A nanobody against a DUF2171 domain-containing protein

A phenylalanine near the target's C-terminus stands out from a helical stretch, with several binder side chains gathered around it. The target is a DUF2171 domain-containing protein from a Candidatus Aminicenantes bacterium, and the binder is a nanobody. All structures and binding changes here were computed, and none was observed experimentally.

Target sequence: MNKETLKKGTRIFYGGDMANDEGFGTITSQQTDKFGDFLTIKMDDGREFKSLTPALFSEEYLGHGGTRWVTKEAWEIFRKKTFARFIESAKATK

Starting nanobody: QVQLQESGGGLVQAGGSLRLSCAASGSTTRYSIMGWYRQAPGKQREFVAISQAEDISYAGSVKGRFTISRDNAKNTVYLQMNSLEPEDTAVYYCNVYKKGVNYWGQGTQVTVSA

Backbone model:
Amino acid sequence: MNKETLKKGTRIFYGGDMANDEGFGTITSQQTDKFGDFLTIKMDDGREFKSLTPALFSEEYLGHGGTRWVTKEAWEIFRKKTFARFIESAKATK
Amino acid sequence: QVQLQESGGGLVQAGGSLRLSCAASGSTTRYSIMGWYRQAPGKQREFVAISQAEDISYAGSVKGRFTISRDNAKNTVYLQMNSLEPEDTAVYYCNVYKKGVNYWGQGTQVTVSA
Repeated sequence: MNKETLKKGTRIFYGGDMANDEGFGTITSQQTDKFGDFLTIKMDDGREFKSLTPALFSEEYLGHGGTRWVTKEAWEIFRKKTFARFIESAKATK
Repeated sequence: QVQLQESGGGLVQAGGSLRLSCAASGSTTRYSIMGWYRQAPGKQREFVAISQAEDISYAGSVKGRFTISRDNAKNTVYLQMNSLEPEDTAVYYCNVYKKGVNYWGQGTQVTVSA
């Protein structure tokens, strides 16, 4: 994911893992040096993640495995699709 | 891991109201899909109301009469049921869907007499 998308102020979703809960956060800094771009993210629950790279971000959120960092917009696309499928499944069970 | 406990069921006359509560324990967020289903004797379980974040969907038969709401601080979802009809008689189940897994409560009986 490119650095113009992952700038200071960008809202993100972290999908979590076995040790870390999912949640939303904000990119609080993006720094570029000779080794690349580095992000700091402050989570809404107070957690802070430093020295993240844009390569950790996926363009799509898949809800499991492989996709741990996404923009809030990518998460909303997944959330809306999942909600729509859940409703259609509930209606089809009749 | 999520555990759910429903309450608020009972016997009510047609036209009456009830408010169901579902307290969740364990790890949930405002972004989990939470809702209410019901099952009448001899019928399949059907959805009643489902919510995720600010988005809500109701079954057609309850729209305008039932309202789902959430108190995220208490990790609790509610179902306000107004203008109850005998056809609303069922066991009502709370549901949470998180990361591909459905969690269900034990159910609470709602009986609406004519």

Residues are numbered sequentially along each chain, without an antibody numbering scheme. That phenylalanine is the target's F86, which shares a helical face with W75, R79, F83, I87 and A90. Each trial changed one binder residue in the working design, the best so far.

Trial 1. Y31W enlarged a CDR1 tyrosine that lay against the target's F24 and W75. All told, the variant was predicted to bind no differently, and Y31 stayed. Tryptophan kept both contacts and also reached R79, so the pocket apparently accepted a larger ring without rewarding it.

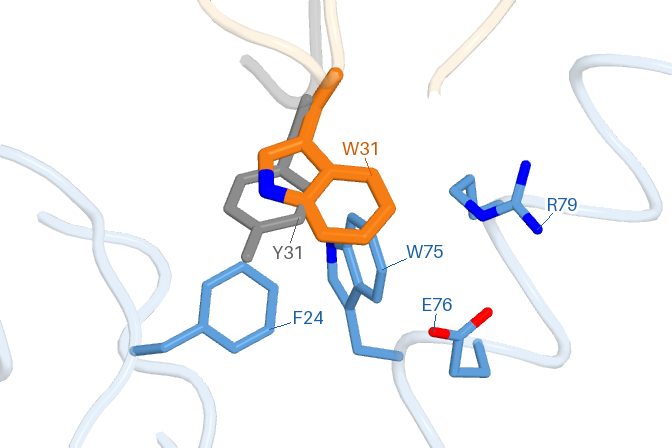
Y31W beside the target's F24, W75 and R79, with the old side chain gray, the new one orange and target residues blue. Each close-up shows one of several predicted models, with close polar atoms joined by dashes; the text counts only contacts that most of the models share.

Trial 2. N102D put a negative charge on a CDR3 asparagine that only grazed the target's F86. The change was predicted to be detrimental to binding and was dropped. No reliable pose emerged, though a carboxylate may be costly to shield from water beside a phenyl ring.

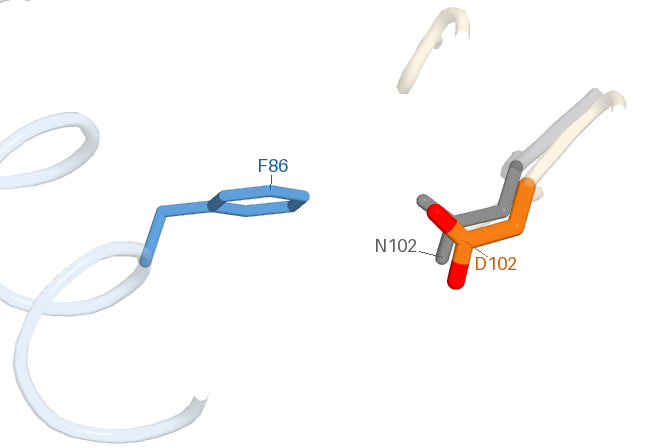
N102D laid onto the earlier pose, near the target's F86.

Trial 3. D55E lengthened a CDR2 aspartate that formed a salt bridge with the target's R79 and rested on F83. The modelled association deteriorated, and the variant's placement was uncertain. Since the charge was preserved, I suspect the extra methylene put the carboxylate in a poorer position.

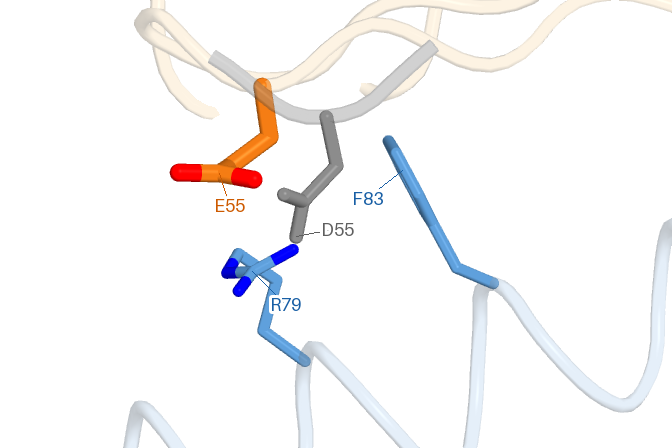
D55E with the target's R79 and F83.

Trial 4. D55R reversed the charge of that same partner of R79. The computed verdict was severe impairment. There was no dependable structure to inspect, but replacing an ion pair with two neighbouring positive charges would be expected to bring repulsion.

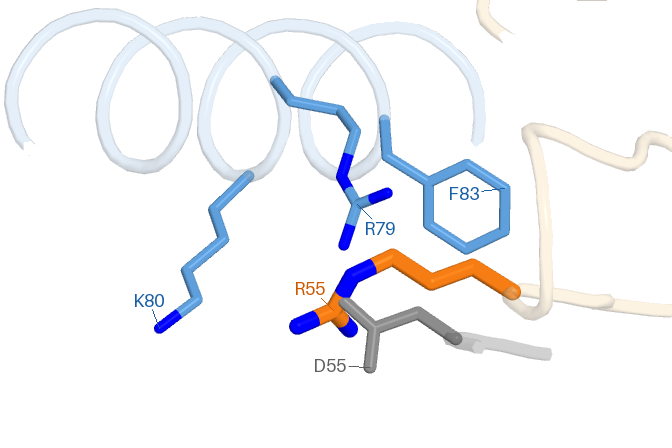
D55R with the target's R79, K80 and F83.

Trial 5. D55H offered the target's R79 and F83 an imidazole ring in place of the aspartate. The variant was predicted to bind more weakly, and its pose was unresolved. Histidine is polar but lacks the negative charge, so it probably could not replace the salt bridge.

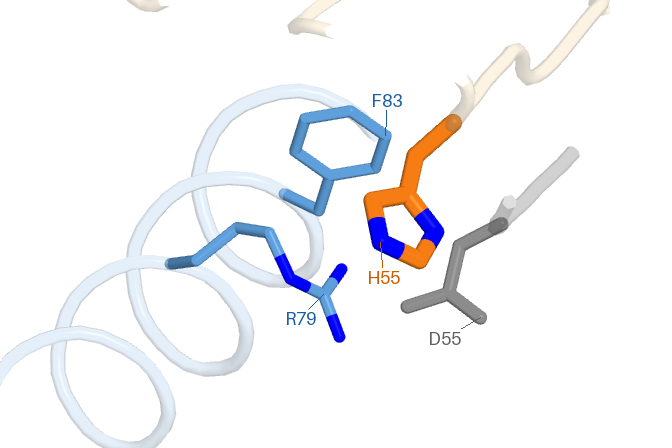
D55H with the target's R79 and F83.

Trial 6. D55V placed a small, branched hydrocarbon at the same contact with R79 and F83. This was predicted to be highly detrimental, and no convincing complex formed in the model. Valine offers an arginine neither charge nor a hydrogen bond. D55 stayed, apparently suited by both its charge and its length.

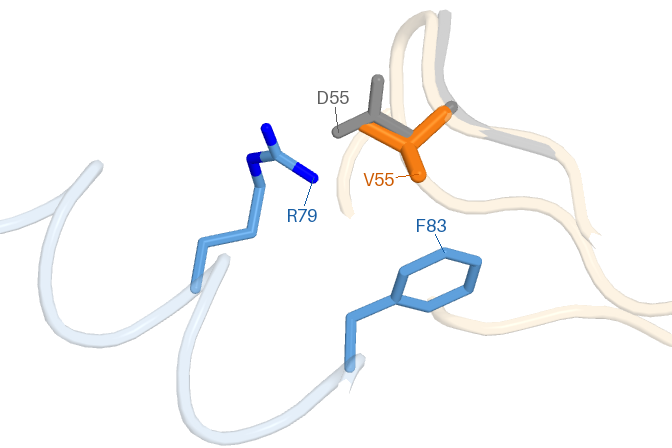
D55V laid onto the earlier pose, beside the target's R79 and F83.

Trial 7. N95V made a CDR3 asparagine at the fringe of the target's F86 nonpolar. The modelled association weakened and the pose became uncertain, so N95 was kept. So marginal a contact does not explain the loss, although the asparagine may help to shape the loop.

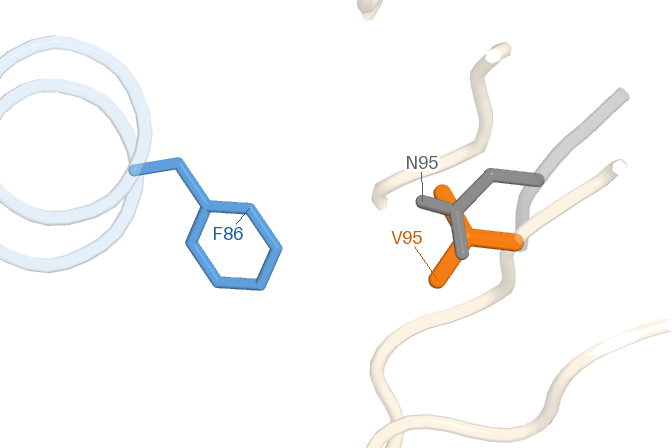
N95V near the target's F86.

Trial 8. Q52K replaced a CDR2 glutamine that lay against the target's R79 and F83. The predicted verdict was a large impairment, with no trustworthy pose, and Q52 remained. As with arginine at binder position 55, a positive charge beside R79 was the likely trouble.

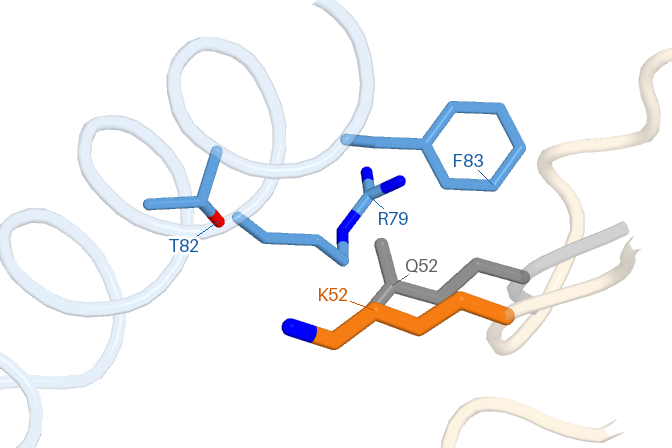
Q52K with the target's R79, T82 and F83.

Trial 9. Y97S removed a CDR3 ring that leaned on the target's F86. The variant was predicted to bind about as well as the working design, which kept its tyrosine. Serine still touched F86, suggesting that the ring was not essential in this setting.

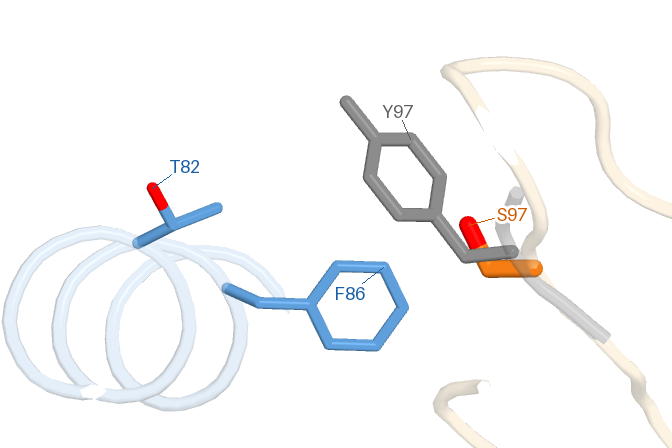
Y97S with the target's T82 and F86.

Trial 10. I33L moved the branch point of a CDR1 side chain that sat against the target's F86. The change was computed to be detrimental and was set aside. The variant could not be placed with confidence. Because the two residues match in size and are both hydrophobic, shape probably made the difference.

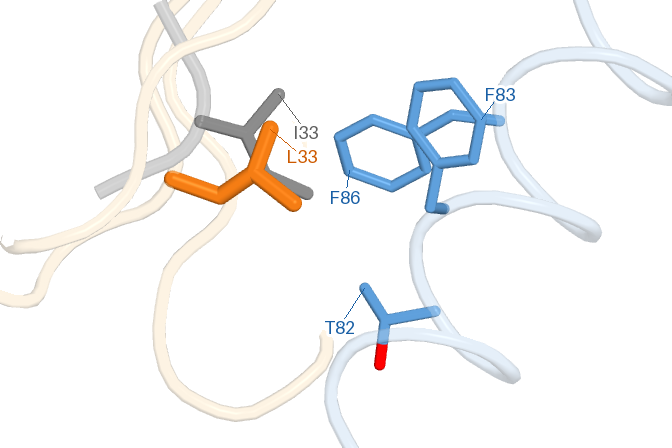
I33L with the target's T82, F83 and F86.

Trial 11. S57D charged a CDR2 serine that touched the target's I87. The modelled association deteriorated, leaving no reliable pose, and the change was discarded. A carboxylate is a poor neighbour for isoleucine, and the nearby K91 of the target apparently did not compensate.

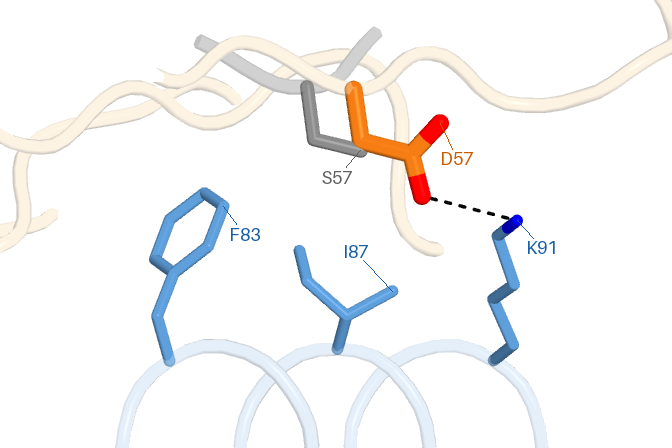
S57D with the target's F83, I87 and K91.

Trial 12. N102I put a branched hydrocarbon where the asparagine skimmed the target's F86. The computed verdict was impairment, so N102 stayed, and the pose was again in doubt. With both aspartate and isoleucine faring worse, charge alone could not account for this position's preference.

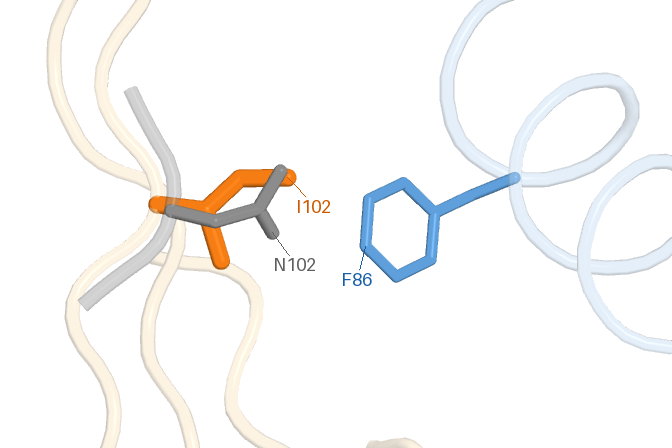
N102I laid onto the earlier pose, near the target's F86.

Trial 13. S57I exchanged the serine against the target's I87 for isoleucine. The variant was predicted to bind far more strongly and became the working design. I57 still contacted I87, presumably covering it with more nonpolar surface. CDR1 also shifted: the binder's T28 gained packing and a backbone hydrogen bond with the target's D21, while Y31 gained F13 and lost W75. The benefit may therefore have extended beyond the local contact.

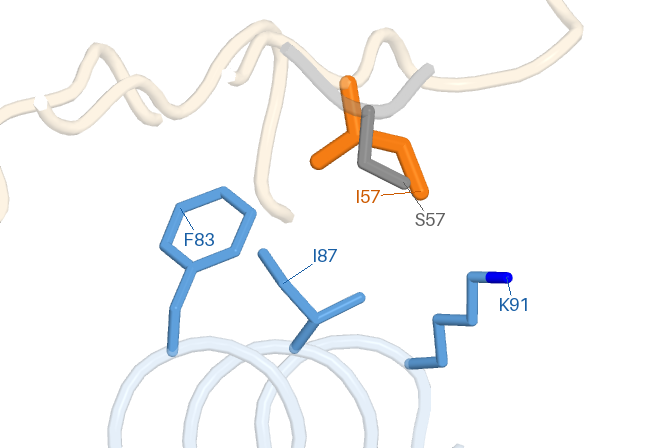
S57I with the target's F83, I87 and K91.

Trial 14. N102D was tried again, now alongside I57, with the asparagine still at the edge of F86. It was predicted to be detrimental and was not kept. D102 formed a salt bridge with the target's K94, the binder's Y37 also met K94, Q52 hydrogen-bonded to R79, and Y31 regained W75. However, T28 lost D21 and Y31 lost F13, and these losses may have outweighed the gains.

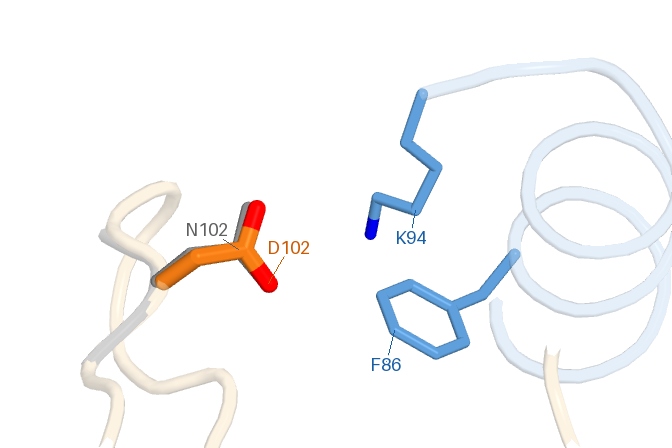
N102D with the target's F86 and K94, the old binder laid onto the new pose.

Trial 15. I57K put lysine in place of the isoleucine resting on the target's I87. The modelled association held, and I57 remained. Lysine still packed on I87, although its charge came close to the target's K91. Its methylenes probably supplied the nonpolar surface that serine and aspartate lacked.

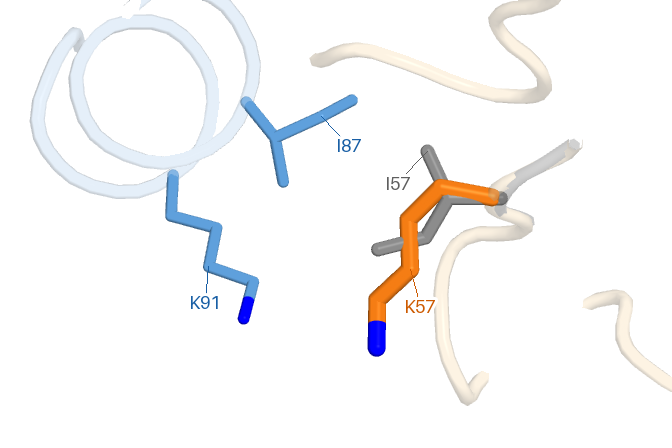
I57K with the target's I87 and K91.

Trial 16. Y97Q replaced the tyrosine on the target's F86 with a flexible amide. The predicted verdict was severe impairment, without a credible pose, and Y97 stayed. Loss of the ring is an incomplete explanation, since serine had been tolerated, albeit before S57I. A longer polar side chain may have fitted badly here.

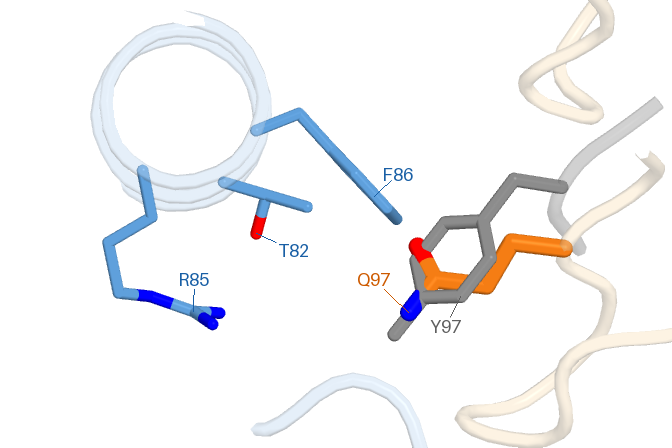
Y97Q with the target's T82, R85 and F86.

Trial 17. N102Y brought an aromatic ring to the asparagine's marginal contact with F86. The variant was predicted to bind far more weakly and was dropped. Y102 did pack on F86, and Y31 regained W75, but T28 lost the target's D21 and Y31 lost G23. As in trial 14, a local gain seemed to come at the expense of CDR1's seating.

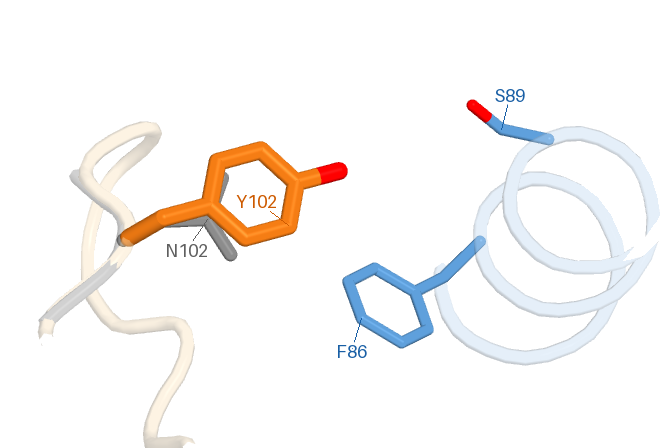
N102Y with the target's F86 and S89, the old binder laid onto the new pose.

Trial 18. Y31R replaced the tyrosine now nestled against the target's F13, E22, G23 and F24. The change was predicted to be highly detrimental, so Y31 was retained. No pose was dependable. Given that tryptophan had been accepted earlier, this largely aromatic pocket probably favors a ring over a charge, even with E22 nearby.

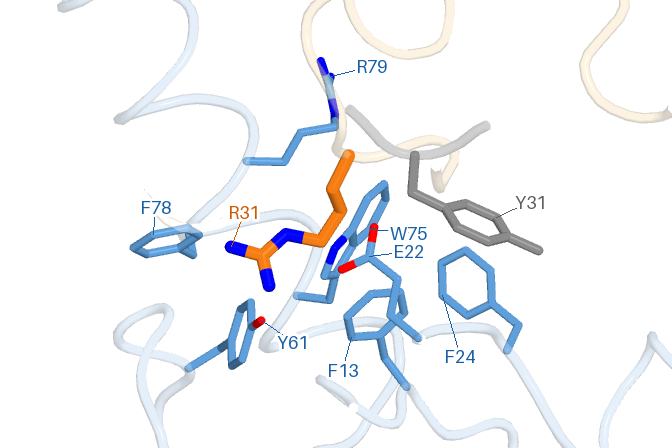
Y31R laid onto the earlier pose, among target residues including F13, E22, F24 and W75.

Trial 19. A53L enlarged a CDR2 alanine that touched the target's R79. The modelled association improved, and the change joined the working design. Leucine kept R79 and reached W75, while Y31 recovered W75 and Q52 gained a hydrogen bond to R79. It likely filled space between the tryptophan ring and the arginine's aliphatic stem.

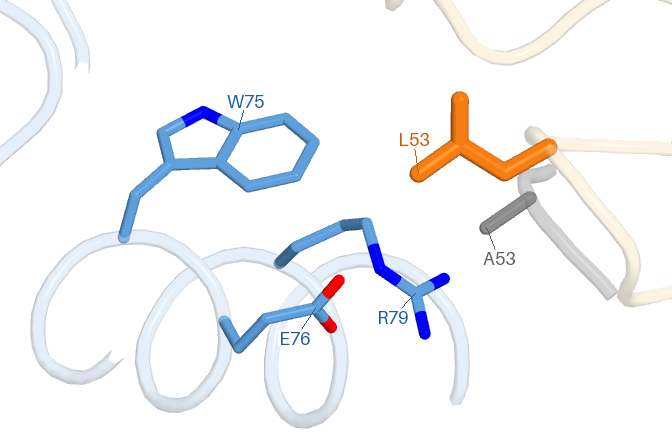
A53L with the target's W75, E76 and R79.

The best design overall was S57I+A53L. It was predicted to bind far better than the starting nanobody, with moderate confidence in the modelled interface.

Final nanobody: QVQLQESGGGLVQAGGSLRLSCAASGSTTRYSIMGWYRQAPGKQREFVAISQLEDIIYAGSVKGRFTISRDNAKNTVYLQMNSLEPEDTAVYYCNVYKKGVNYWGQGTQVTVSA

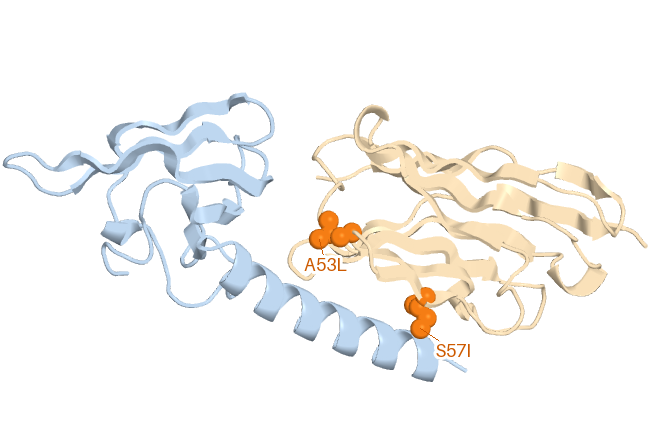
The final complex, with the target pale blue, the binder pale orange and the side chains changed from the start as orange spheres.

The predictions favor a binder that covers the target's helical face with well-fitted nonpolar side chains. The target's I87 prefers a substantial hydrocarbon surface at binder position 57, and W75 and R79 welcome leucine at 53. R79 also wants a short acid at 55 and a neutral hydrogen-bonding partner at 52. Around F83 and F86, isoleucine is preferred to leucine at 33, while tyrosine or serine can serve at 97. The pocket by F13 and F24 favors an aromatic residue at 31. Further binder contacts, not tested by substitution, came from T28 on D21, Q44 on K94, F47 on A90 and K91, I50 on F86 and I87, and K99 on the backbone of G15.

The predictions argue against positive charge at binder positions 31, 52 and 55, aspartate at 57 and glutamine at 97. They also favor leaving the peripheral N95 and N102 alone, since every replacement tried there fared worse, even those that added a salt bridge or an aromatic contact.